# Designing a minibinder against a YlxR family protein

Target, a YlxR family protein from Gleimia hominis: MSPVYTDRNVPVRTCVGCRRRKPASDMVRYVWDASAQTVVLDSARKRPGRGAWMCDDPKCQQRAERTRAFNRAFRL

Starting minibinder, 82 residues: GEEKLRLVSIRYDKESNTLFLRFRDENGRLALIMLPIPFSPAVKKVIEELRKKFEKPLTIDEILRILKEERKEVEKIIEKLQ

Computed backbone of the complex, before any changes:
């Protein structure tokens, strides 16, 4: 398994924006949709593929844009 | 029905050749969608067309369908310029 689980079986992920580790429940999952050639949110957590995770925070979005975090996460 | 997203902003970054679209869901959560698009004079028109198409809240699948169609149209325009 890729995620690190806490004592209460809540997966912990690293935010691609701020780089802090947080419960996945506090973040939004993103995937690469090859047919649309886009990085897209996966709020229902049902889309296939490798996920990238980011806080619901404008500062995290801005940092991810500036650092091209999704390009690195999805090898774009 | 399905969760709807409302467009907040569209921004094109020339340095990364990427269109960044910010949405909010029904709970106010911020969401990002990014679309790599080569820079061209047509980018401004693309943004205007997307604002019209995203005027009302839409599901993520509807949004992806629109973006896929728009990307195909941009590719046709670029191909004709060659």
């Amino acid at each position: 398994m890729s995620p690190v689980y806490t004592d209460r079986n809540v997966p912990v992920r690293t935010c691609v924006g701020c780089r802090r580790r947080k419960p996945a429940s506090d973040m939004v999952r993103y995937v690469w949709d090859a047919s649309a050639q886009t990085v897209v949110l996966d709020s229902a957590r049902k889309r296939p593929g490798r996920g990238a995770w980011m806080c619901d925070d404008p500062k995290c979005q801005q940092r991810a844009e500036r650092t091209r975090a999704f390009n690195r996460a999805f090898r774009l | 029905g399905e969760e709807k997203l409302r467009l907040v902003s569209i921004r094109y970054d020339k340095e990364s050749n990427t269109l960044f679209l910010r949405f909010r869901d029904e709970n106010g959560r911020l969401a990002l969608i990014m679309l790599p698009i080569p820079f061209s004079p047509a980018v401004k028109k693309v943004i205007e067309e997307l604002r019209k198409k995203f005027e009302k809240p839409l599901t993520i699948d509807e949004i992806l369908r629109i973006l896929k169609e728009e990307r195909k149209e941009v590719e046709k325009i670029i191909e004709k310029l060659q």

The target site combined strand residues (including Y30, W32 and Q37 through L41), helical residues (Q61, E65, F70) and loop residues (R47, R68, L76).

All structures and outcomes here were computed, and none was checked by experiment. Each round applied replacements to the parent, meaning the best design so far. Residues belong to the binder unless labelled as the target's.

## Round 1: R22G + L30F

This pair scored below the parent and was dropped. It removed an arginine from strand 3 and added an aromatic ring to strand 4. Neither design had a reliable placement on the target, so contacts could not explain the result.

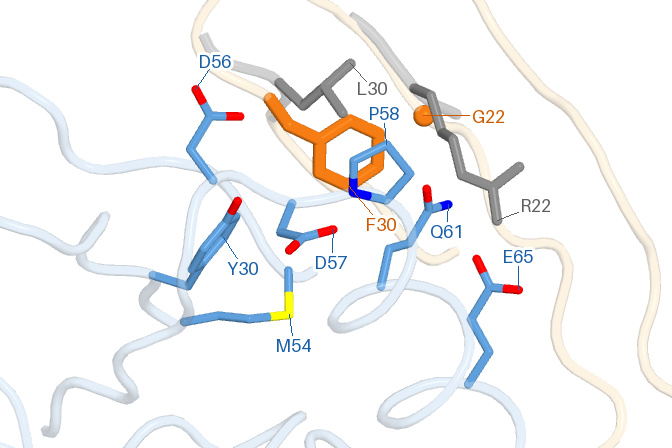
R22G + L30F, with old side chains gray, new ones orange, and target residues including Y30, D56, Q61 and E65 blue. Only one of the repeated predictions is pictured each time, with dashes for its possible hydrogen bonds; some don't hold up in repeat predictions, and the text doesn't count them.

## Round 2: E15K + K52R

E15K + K52R left predicted affinity about level, and the parent stayed. With a loop charge reversed and a positive charge conserved in helix 1, the binding geometry was still uncertain.

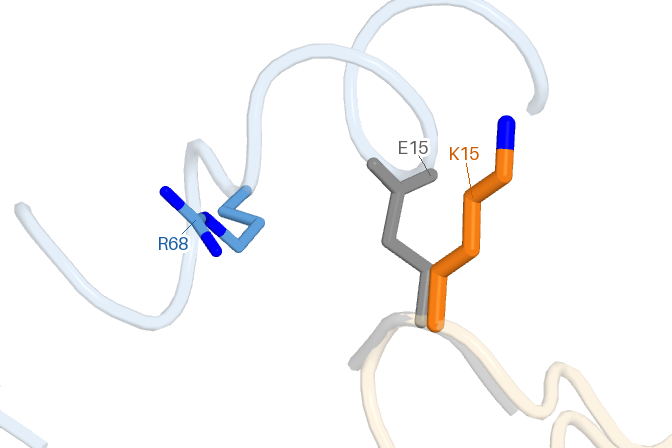
E15K with target R68.

## Round 3: G28N + L32W

By the model, G28N + L32W was less likely to bind, and it was discarded. Both replacements added bulk to strand 4, but without a dependable complex the cause remained unknown.

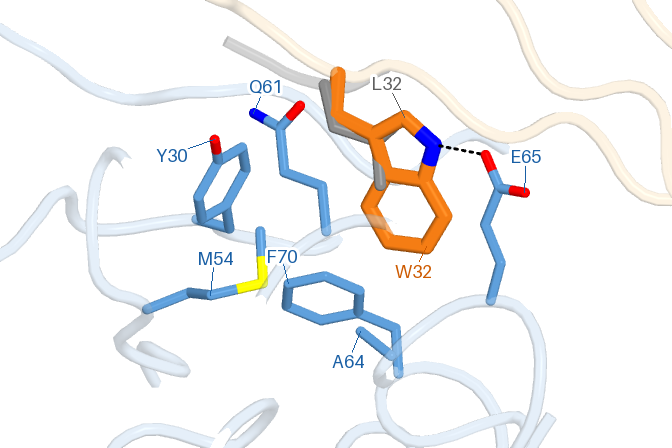
L32W with target Y30, M54, Q61 and F70.

## Round 4: R11Y + L32Y

The double replacement scored about the same as the parent and was not kept. Tyrosines on strands 2 and 4 offered new aromatic surface, yet no clear docking arrangement emerged.

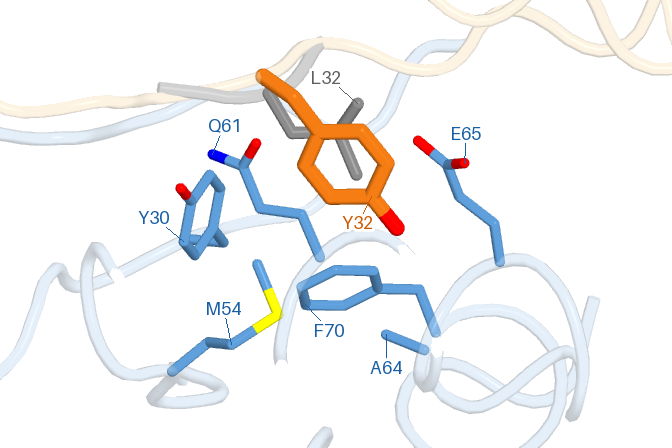
L32Y with target Y30, M54, Q61 and F70.

## Round 5: I60T

Predicted affinity hardly moved with I60T, so isoleucine stayed. The smaller, more polar side chain in helix 2 left the binder's placement unresolved.

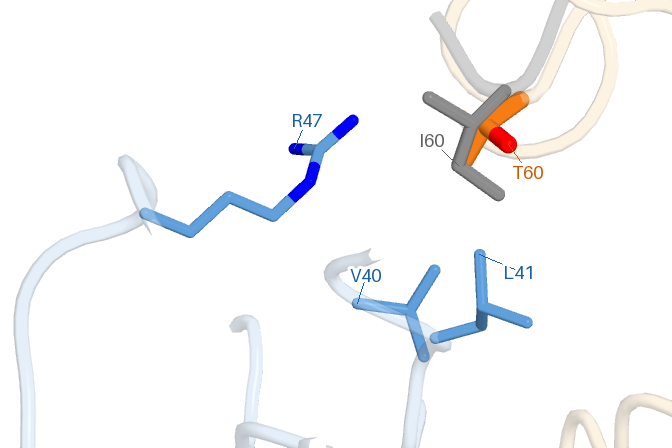
I60T with target V40, L41 and R47.

## Round 6: E3Y + R22K

Predicted affinity fell with E3Y + R22K, and the parent was retained. A loop lost a negative charge while strand 3 kept its positive one. There were no trustworthy contacts to interpret.

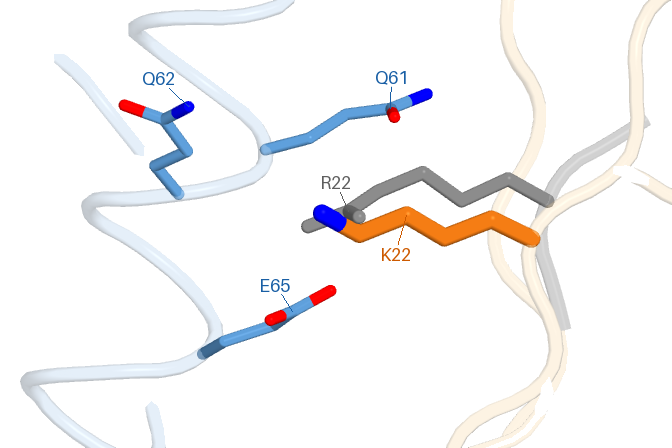
R22K with target Q61, Q62 and E65.

## Round 7: A31G

A31G scored far above the parent and took its place. The binder now docked in a well-defined way, with G31 on strand 4 just grazing target Y30, L41 and Q61. Glycine has no side chain to contribute, so removing the methyl group probably gave the strand room, or backbone freedom, to settle against the target.

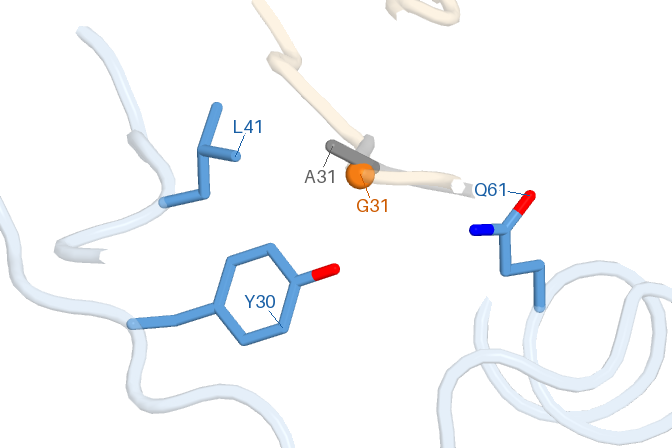
A31G with target Y30, L41 and Q61.

## Round 8: R11E

With R11E, predicted affinity fell sharply, and arginine stayed. R11 on strand 2 had formed a salt bridge with target E65, whereas glutamate made no lasting contact. The reversal likely turned an attraction into a repulsion.

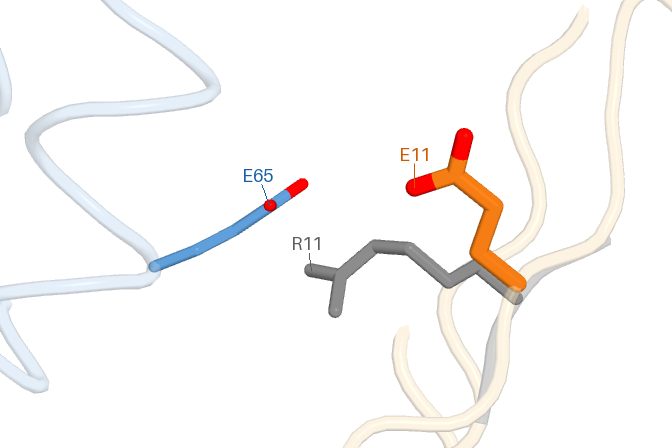
R11E with target E65.

## Round 9: M34W

M34W scored roughly level with the parent and was not adopted. Both strand 4 residues made a backbone hydrogen bond with target V39 and packed against target V39 and F70. Tryptophan also reached target A64 and E65, while L32 traded target F70 for target M54 and Q61. The larger ring apparently rearranged the packing without improving it.

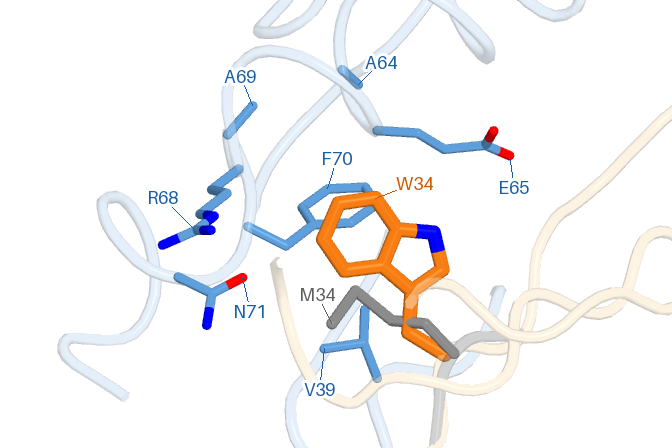
M34W with target V39, A64, E65 and F70.

## Round 10: F20L

F20L made binding less likely in the model and was rejected. Either side chain on strand 3 lay against target E65, but E15 lost its backbone hydrogen bond to target R68. The phenyl ring may have helped position that nearby loop.

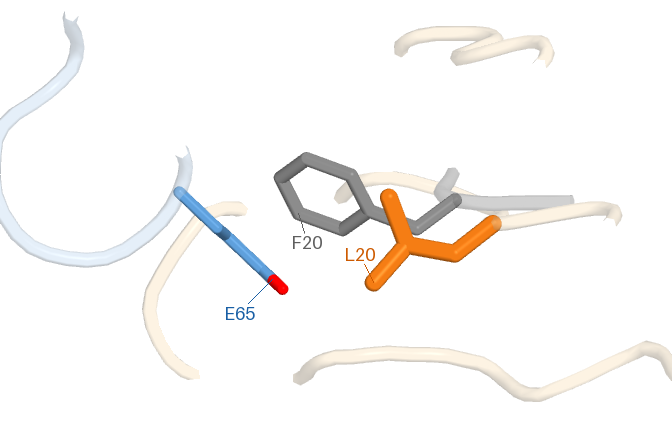
F20L with target E65.

## Round 11: I33A

I33A scored far below the parent and was discarded. Isoleucine on strand 4 had packed against target V40 and L41, while alanine only brushed target T38 and V39.

L32, K68 and R71 lost hydrogen bonds to target Y30, S35 and Q37, respectively, and L30 and G31 gained backbone hydrogen bonds. This suggested that the strand shifted once its hydrophobic anchor was gone.

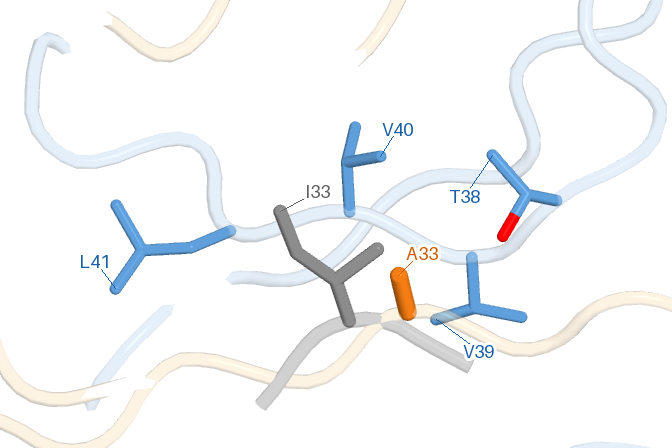
I33A with target T38, V39, V40 and L41.

## Round 12: D61E + L64F

The model rated this pair far less likely to bind, so the parent stood. In helix 2, D61 had made a salt bridge with target R47, and L64 had rested against target A36, T38 and V40. Afterward, the binder could no longer be placed reliably. The longer acid or the bulkier ring may have spoiled a close fit, but neither was tested alone.

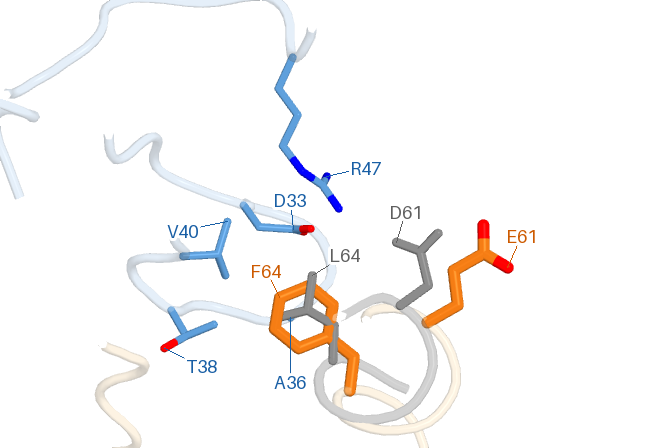
D61E + L64F with target A36, T38, V40 and R47.

## Round 13: R22D + M34L

R22D + M34L lowered predicted affinity and was dropped. D22 kept the hydrogen bond to target Q61, and L34 preserved methionine's contacts with target V39 and F70. S16 and L32 even gained packing against target R68 and Q61, respectively. The contacts did not explain the decline, though a new negative charge near target E65 could have contributed.

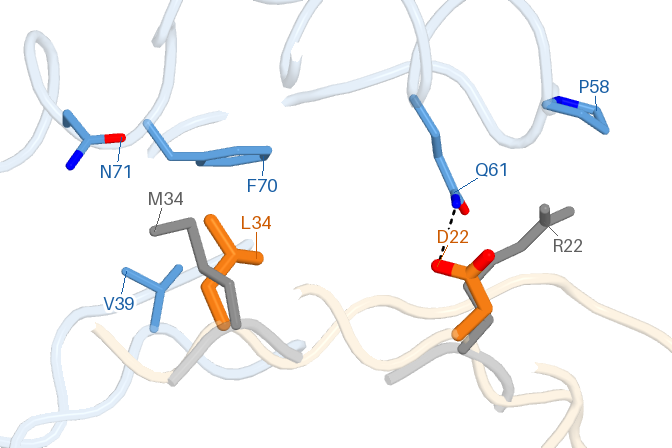
R22D + M34L with target V39, Q61 and F70.

## Round 14: S16K + P36L

Predicted affinity rose with S16K + P36L, which became the parent. P36 on strand 4 had only skimmed target Q37. L36 formed a backbone-to-backbone hydrogen bond with it and packed against target W32 and L76. Leucine has the backbone NH that proline lacks, which plausibly helped strand pairing.

In the loop, S16 had scarcely reached target R68, whereas K16 lay against target R66 and R68 despite their like charge. E15, K68 and R71 lost hydrogen bonds to the target. The net gain could not be assigned to either replacement alone.

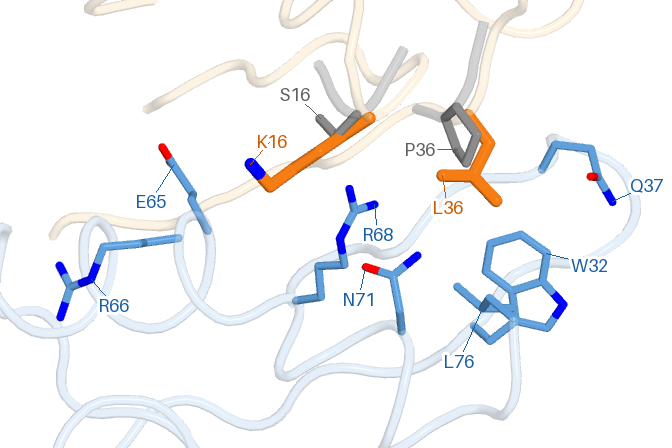
S16K + P36L with target W32, Q37, R66, R68 and L76.

## Round 15: K16T + G31A

This variant scored far below the parent and was not kept. T16 retained contact with target R68 but lost target R66. A31 now packed against target L41, while L5 lost its contact there. R22 lost its hydrogen bond to target Q61 and I60 left target R47, although L32 gained packing against target Q61.

Given round 7, crowding by the restored methyl group was the likelier cause, but K16T may have contributed.

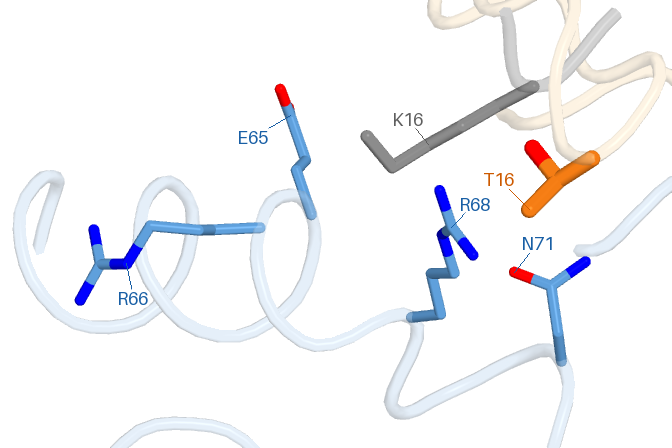
K16T with target E65, R66, R68 and N71.

## Round 16: R22P + I37L

R22P + I37L was more likely to bind, by the model, and was carried forward. R22 had made a hydrogen bond to target Q61 and a salt bridge with target E65. P22 made only glancing contact with target Q61, which L32 now packed against. Loop position 37 had no persistent target contact before or after.

These contacts did not readily explain the gain. Either replacement might have acted through the binder's own conformation.

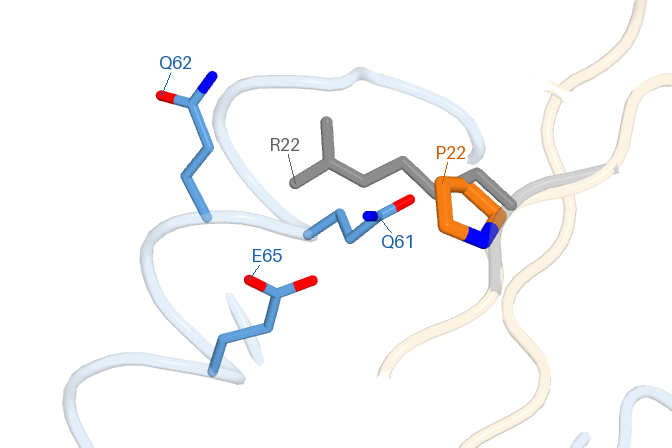
R22P with target Q61, Q62 and E65.

## The final design and what the target wants

The best design carried S16K + R22P + A31G + P36L + I37L and scored far above the start, with a confidently predicted interface.

Final sequence: GEEKLRLVSIRYDKEKNTLFLPFRDENGRLGLIMLLLPFSPAVKKVIEELRKKFEKPLTIDEILRILKEERKEVEKIIEKLQ

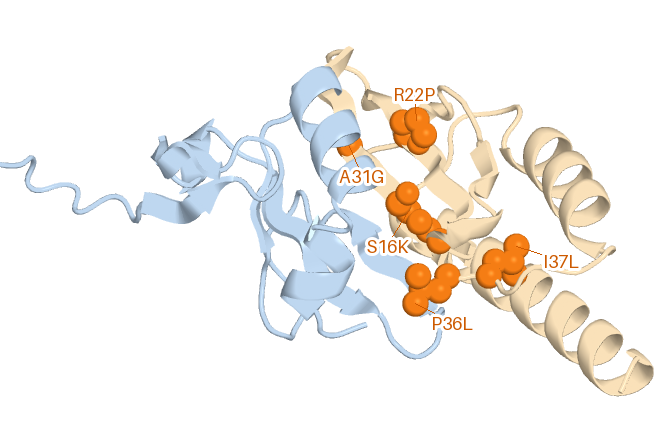
The final complex, with the target pale blue, the binder pale orange and side chains that differ from the start as orange spheres.

The predictions favored an interface built around binder strand 4, with backbone hydrogen bonds from L32, M34 and L36 to target Y30, V39 and Q37, respectively. The clearest preferences there were glycine at 31 and a substantial hydrophobic side chain at 33, covering target V40 and L41. Position 34 accepted methionine or tryptophan. Leucine at 36 reached target W32 and L76, although its benefit was seen only together with K16.

Around that strand, the model favored a positive residue at 11 and an aromatic ring at 20, both facing target E65. Helix 2 supplied D61 opposite target R47 and L64 against target T38 and V40.

The predictions argued against adding a side chain at 31, trimming 33 to alanine, making 11 acidic, swapping the ring at 20 for leucine, or enlarging 61 and 64 together. Extra contacts alone did not reliably raise predicted affinity.